Student: The target is a transposase IS4-like domain-containing protein from Actinomycetes.

Target sequence: MLVIADRGFYRFRLWADAAATGADLLFRMSAGPELPVVEPLPDGSYLSFLLDPRVRGRRSNQKHRGSAVLEEPSGPTVRVIEYEVTNRDGSGDLFCLITTILDPTDAAAAELADAYNQRWGATRSRTGLSS

Starting binder sequence: QRPYNIILGARIINDPDDEDGRKYTFYFRPKNGKKPPKEARKFVIKFDGKKYSRKEISEVFLKILRRVMSILRRAQ

Backbone model:
Amino acid sequence: MLVIADRGFYRFRLWADAAATGADLLFRMSAGPELPVVEPLPDGSYLSFLLDPRVRGRRSNQKHRGSAVLEEPSGPTVRVIEYEVTNRDGSGDLFCLITTILDPTDAAAAELADAYNQRWGATRSRTGLSS
Amino acid sequence: QRPYNIILGARIINDPDDEDGRKYTFYFRPKNGKKPPKEARKFVIKFDGKKYSRKEISEVFLKILRRVMSILRRAQ
Repeated sequence: MLVIADRGFYRFRLWADAAATGADLLFRMSAGPELPVVEPLPDGSYLSFLLDPRVRGRRSNQKHRGSAVLEEPSGPTVRVIEYEVTNRDGSGDLFCLITTILDPTDAAAAELADAYNQRWGATRSRTGLSS
Repeated sequence: QRPYNIILGARIINDPDDEDGRKYTFYFRPKNGKKPPKEARKFVIKFDGKKYSRKEISEVFLKILRRVMSILRRAQ
């Protein structure tokens, strides 16, 4: 199963818990991401990691205390797909997608971008949380 | 490659300029009743970001996802 999530859904814990179900994930990141390029891939995507907030917190404490050694930044590996879409009005939107599908031979960047861009609107869906 | 049987989308509807925001019970079957393409069935869950916090949305979404994955494992 592939889970596609809109911009603003990403939280580290949600990502980790969703991935733990065994589903493949494809999320849009909402802001200028600090996603380091760990390894470029042949299709223009790249491997990165999601900084674990516990690691971030420990590194912040180490900096505050003036520790001589900082823990290396770490977190789960992701594949990042960056592209631009030209809208019908000529404006461009920048997309940054993160996925658990790390191997480009499993799903090419263009295929994932198409899956994301083919929209939620294919279902003229009902919406909302019901109690 | 990777022809998924099911694609589950999750969306937050919270547009200050959208006065026609719609609030529905979420739905697990194709909207128009037609068979999806052979490769995948697409389902979209929309959450009202004006009514619910991100924590509440995440909790409900994870419950749904865990349930769906449990059903899929039993089916193969």

Tutor: All structures and binding effects discussed here are computed, not measured.

Student: The first mutant combines Y4F, I6Y and K31R. The binder's loop residue Tyr4 touches target Met1, Leu2 and Ile101 and hydrogen-bonds to Asp24. Binder Ile6, on the first strand, touches target Met1, while Lys31 has no steady partner. Do these edits sacrifice predicted binding strength?

Tutor: No, predicted strength improves greatly, and this becomes the baseline. The pose shifts, and Phe4 lies against target Leu2, Ile101, Ala107 and Leu112. Tyr6 keeps the Met1 contact and the backbone bond to target Leu2, and Arg31 stays unengaged. Losing the hydroxyl may suit that greasy patch, but no edit is isolated.

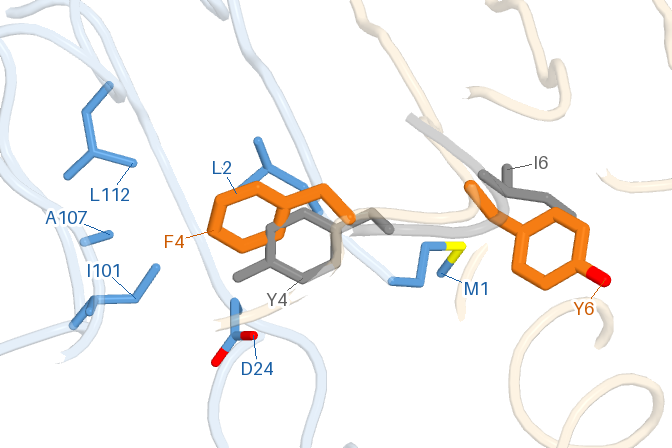
Y4F and I6Y near target Met1, Leu2, Ile101 and Leu112, with old side chains gray, new ones orange and target residues blue. Throughout, dashed lines are the polar contacts of just the one model drawn; the text goes by what most predictions agree on, which may be fewer bonds.

Student: Binder Met69, on the helix, rests against target Met1, Thr21 and Ala23. With M69Q, would the complex be more or less stable?

Tutor: More stable, by prediction, so it is carried forward. Gln69 hydrogen-bonds to target Thr21, including its backbone. An amide probably satisfies polar groups that methionine could only cover.

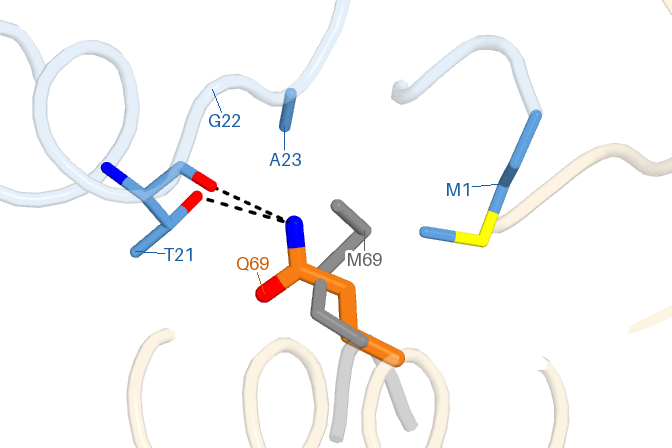
M69Q beside target Met1, Thr21, Gly22 and Ala23.

Student: The binder's helix also presses Phe61 onto target Val3, Ala5, Phe9, Leu14 and Phe27. How would you characterise F61V?

Tutor: Strongly unfavourable: predicted binding suffers badly, and the baseline stands. Val61 reaches only target Phe9 and Leu14. Such a short side chain likely leaves a hydrophobic hollow unfilled.

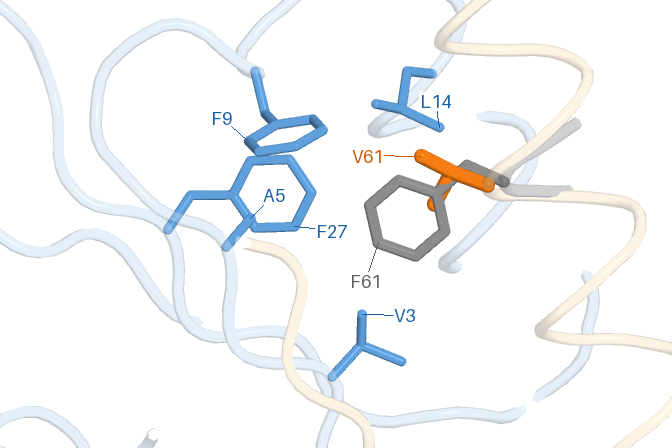
F61V among target Val3, Ala5, Phe9, Leu14 and Phe27.

Student: Binder Arg11, on the first strand, lies against target Trp120, and helical Val68 against target Met1. Do R11K and V68Q cost binding strength?

Tutor: No, predicted strength is preserved, but without a gain the baseline stays. Lys11 and Gln68 keep the same partners, suggesting that these contacts tolerate different side chains.

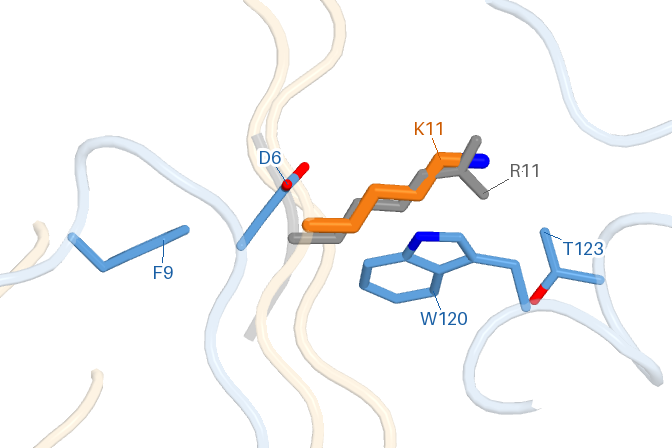
R11K near target Asp6, Phe9, Trp120 and Thr123.

Student: Gly9, in the same binder strand, only grazes target Ile4. Would G9F make the complex more or less stable?

Tutor: Much less stable in the model, so it is set aside. Phe9 gains contact with target Ile4 and Trp120, but binder Arg2 loses its salt bridge to target Asp24, and Tyr6 leaves target Met1. Fitting the ring into this baseline may disturb the binder's N-terminal stretch.

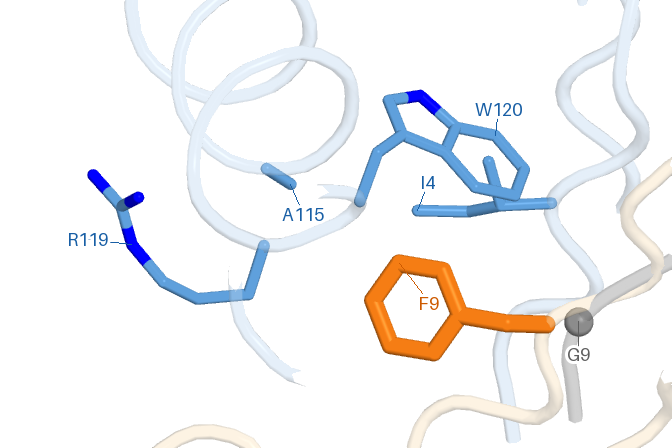
G9F near target Ile4, Ala115, Arg119 and Trp120.

Student: Binder Ser58, on the helix, touches target Leu14, while Ala40 in a loop and helical Val60 have no steady partners. What is the effect of A40L, S58D and V60I?

Tutor: Favourable: predicted binding improves, and all three enter the baseline. Asp58 keeps the Leu14 contact and forms a salt bridge with the target's Arg11. That charge pairing is a plausible cause, although Leu40 and Ile60, still off the interface, could help the binder's fold.

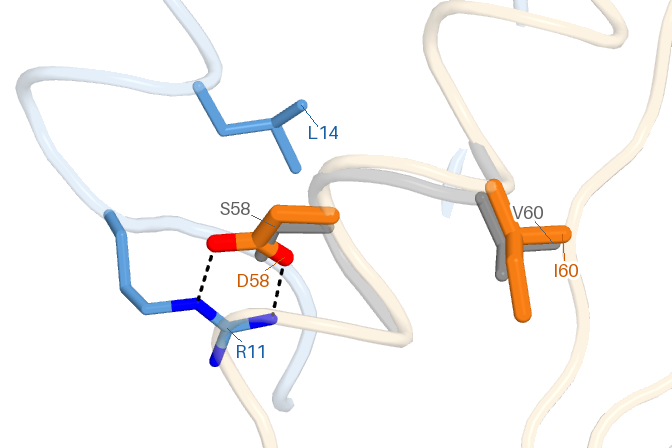
S58D and V60I, with target Arg11 and Leu14.

Student: Binder Tyr6 touches target Met1 and bonds to Leu2's backbone. On the helix, Arg54 sits near the target's like-charged Arg11, and Leu65 meets target Ala18 and Thr21. Do Y6E, R54E and L65G sacrifice strength?

Tutor: Yes, predicted strength falls sharply, and the baseline is kept. The model cannot place the mutant reliably, so its contacts are unknown. Glycine removes a packing side chain and tends to weaken helices, while Glu6 puts charge where a ring met methionine. Either could outweigh any benefit from Glu54.

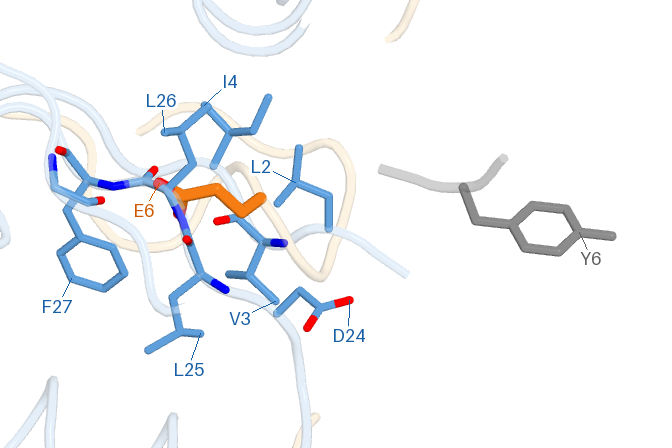
Y6E, with the mutant laid onto the earlier design's pose, near target Leu2, Val3, Ile4 and Asp24.

Student: Tyr27, on the binder's second strand, touches target Arg119 and Trp120 and hydrogen-bonds to Arg119's backbone. Is the complex more or less stable with Y27W?

Tutor: About equally stable, as modelled, leaving the baseline unchanged. Trp27 keeps only the packing against target Arg119, so the hydrogen bond seems dispensable.

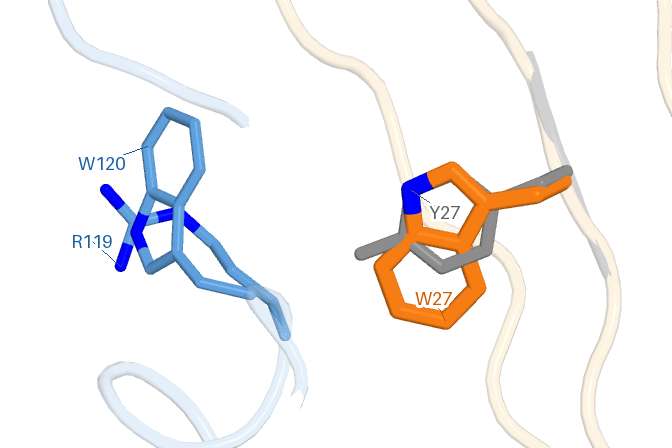
Y27W beside target Arg119 and Trp120.

Student: Binder Tyr6, Leu8 and helical Leu72 all touch target Met1. Tyr6 also bonds to the backbone of target Leu2, and Leu8 to those of Leu2 and Ile4. Characterise Y6N, L8Y and L72A together.

Tutor: Very unfavourable: predicted binding suffers greatly, and the edits are dropped. Asn6 and Ala72 lose steady contact, while Tyr8 retains only Met1 and Leu2. The pose shifts and the strand slips, pairing binder Ala10 with target Leu2 and Ile12 with target Ile4. Weaker packing around Met1 may permit that slip, but the edits cannot be separated.

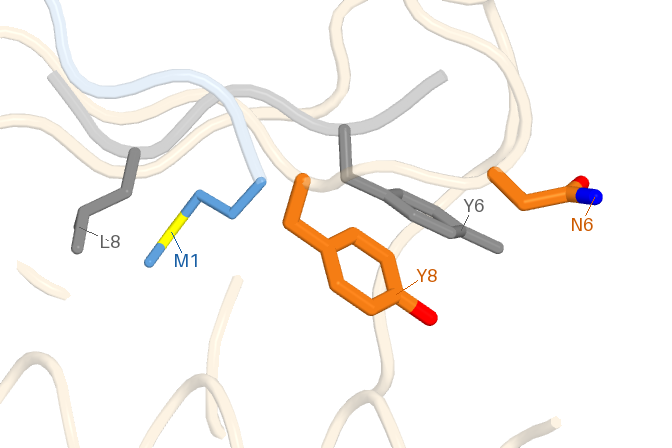
L8Y and Y6N near target Met1, with the old binder laid onto the new pose.

Student: On the binder's helix, Val68 touches target Met1, and Arg73 just brushes target Thr21. Do V68I and R73L give up any strength?

Tutor: No, predicted strength holds about level, and the baseline remains. Ile68 still meets target Met1, and Leu73 has no steady partner. Neither position appears demanding.

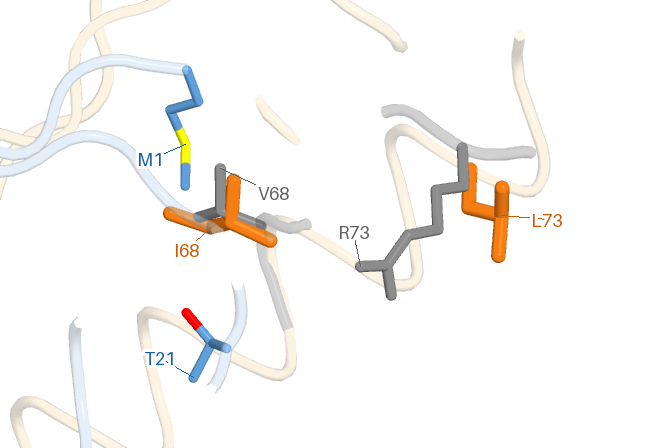
V68I and R73L, with target Met1 and Thr21.

Student: Binder Arg11 touches target Trp120, Asp58 pairs with the target's Arg11, and Gln69 bonds to target Thr21. Would R11Y, D58W and Q69Y leave the complex more or less stable?

Tutor: Less stable, the prediction says, so they are not adopted. Tyr11 touches target Asp6 and Trp120, Trp58 touches target Arg11 and Leu14, and Tyr69 touches target Met1. The salt bridge and Thr21 hydrogen bonds disappear, and aromatic packing apparently fails to replace them.

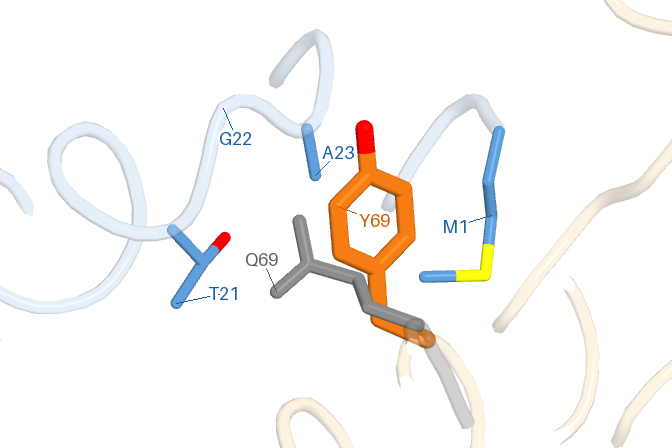
Q69Y near target Met1, Thr21, Gly22 and Ala23.

Student: Binder Tyr6 rests on target Met1. Along the strand, Ala10 touches target Ala5 and Phe9 and bonds to the backbones of Ile4 and Asp6. What do Y6F and A10V do to binding?

Tutor: They are unfavourable: predicted binding declines, and the baseline stands. The backbone bonds survive, but Phe6 loses target Met1, and both Val10 and Phe61 lose target Ala5. Valine's branching near the backbone may fit poorly, though the missing hydroxyl at position 6 could also matter.

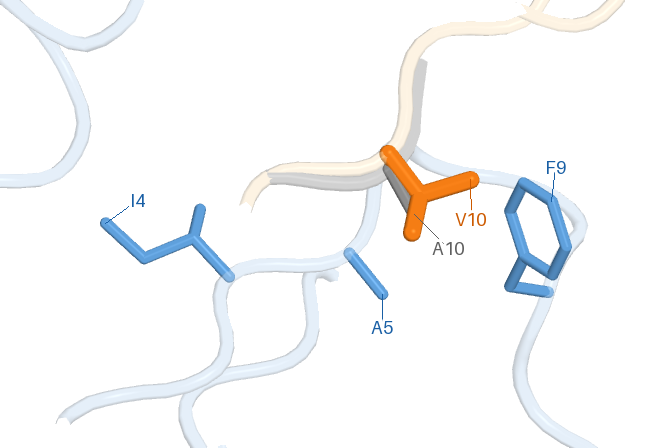
A10V beside target Ile4, Ala5 and Phe9.

Student: Binder Tyr27 still touches target Arg119 and Trp120 and bonds to Arg119's backbone. Does Y27L sacrifice strength?

Tutor: No, predicted strength is about the same, and the baseline is retained. Leu27 touches only target Trp120. Together with the tryptophan mutant, this suggests that neither the hydroxyl nor a ring is essential.

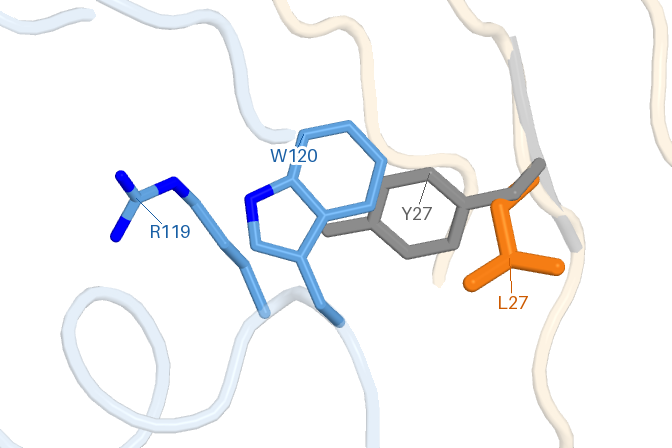
Y27L beside target Arg119 and Trp120.

Student: Binder Ala10 sits against target Ala5 and Phe9, and Arg54 is close to the target's Arg11. Would A10F and R54L make the complex more or less stable?

Tutor: About equally stable, by prediction, so neither is kept. Phe10 adds target Val3, and Leu54 packs against target Arg11 without the charge repulsion. However, binder Leu65 leaves target Thr21 and Gln69 loses its bond to that residue's backbone, perhaps cancelling the gains. Position 10 evidently has room for a ring.

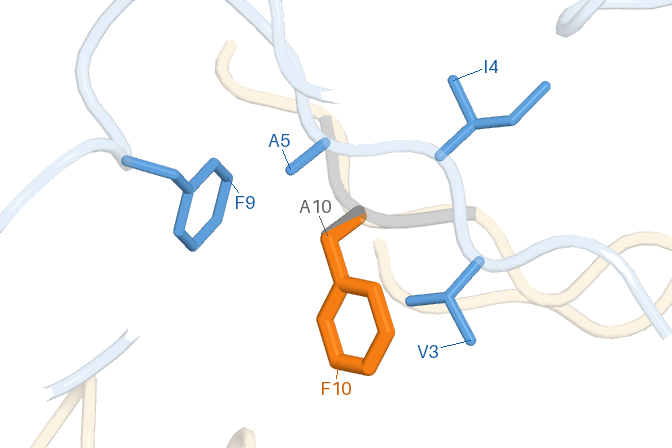
A10F among target Val3, Ile4, Ala5 and Phe9.

Student: The binder's loop residue Arg2 now rests on target Asp106, and Gly9 grazes target Ile4. How would you characterise R2S with G9F?

Tutor: Favourable: predicted binding improves, making this the baseline. Ser2 has no steady partner, Phe9 packs on target Ile4, and binder Leu65 gains target Met1 and Val3. G9F alone fared far worse earlier, so context seems to matter, whether through Ser2 or the intervening A40L, S58D and V60I. The contacts do not settle which.

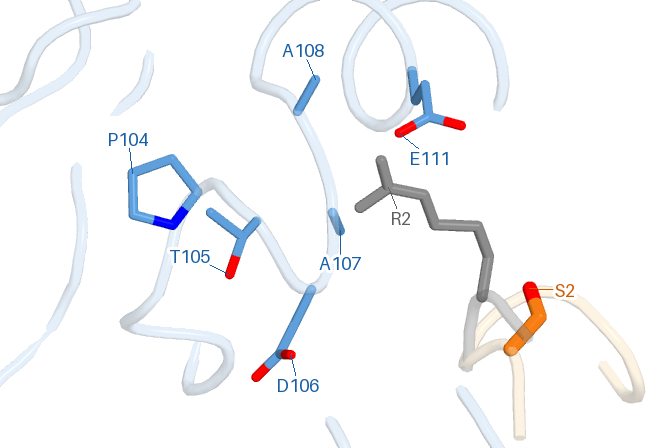
R2S near target Pro104, Thr105, Asp106, Ala107 and Glu111.

Student: Binder Lys42, in a loop, has no steady target contact. Does K42N cost any strength?

Tutor: No, predicted strength is preserved, and the baseline stays. Asn42 is equally unengaged, which probably explains it.

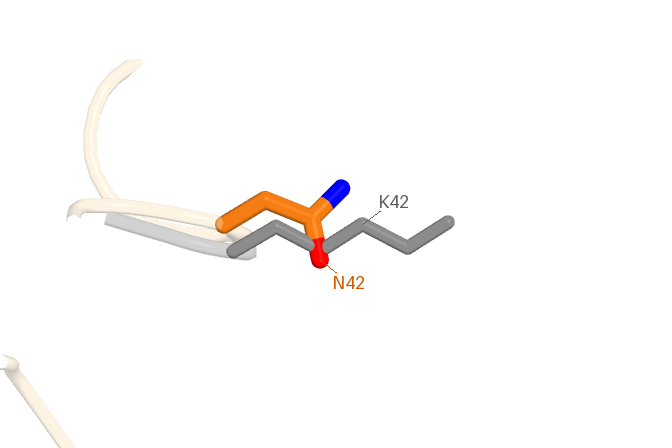
K42N, with no target residue close enough to be drawn.

Student: Which design is best overall?

Tutor: The one carrying R2S, Y4F, I6Y, G9F, K31R, A40L, S58D, V60I and M69Q. It is predicted to bind far better than the start, with a confidently modelled interface.

Final binder sequence: QSPFNYILFARIINDPDDEDGRKYTFYFRPRNGKKPPKELRKFVIKFDGKKYSRKEIDEIFLKILRRVQSILRRAQ

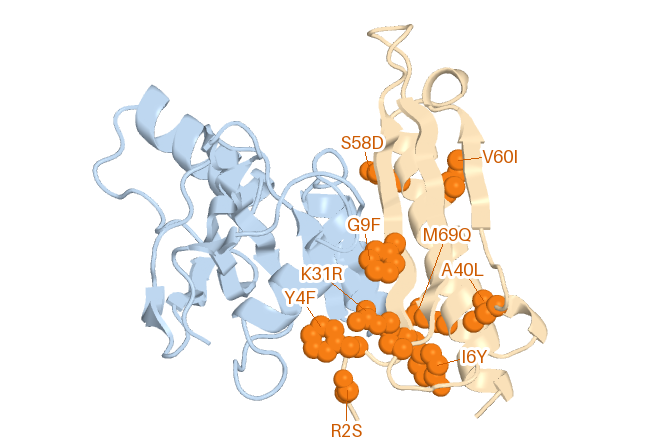
The final complex, with the target pale blue, the binder pale orange and side chains differing from the start as orange spheres.

Student: What does this target want from a binder?

Tutor: The predictions favour a strand, binder positions 6 to 12, paired with the backbone of target Leu2, Ile4 and Asp6, alongside a largely hydrophobic helix face. The clearest need is a large side chain like Phe61, filling the hollow around target Val3, Ala5, Phe9, Leu14 and Phe27. Binder Leu62 and Leu65 extend that packing, Tyr6 and Leu72 cover target Met1, and Phe4 suits the patch around target Leu2 and Leu112.

At the edges, they favour an amide at 69 for target Thr21 and, less certainly, an acid at 58 for target Arg11. Binder positions 27, 42, 68 and 73 look tolerant, while phenylalanine at 9 depends on context. They argue against shrinking Phe61 and, on evidence from combined edits, against stripping hydrophobic bulk from 6, 65 and 72 or trading the polar pairings at 58 and 69 for rings.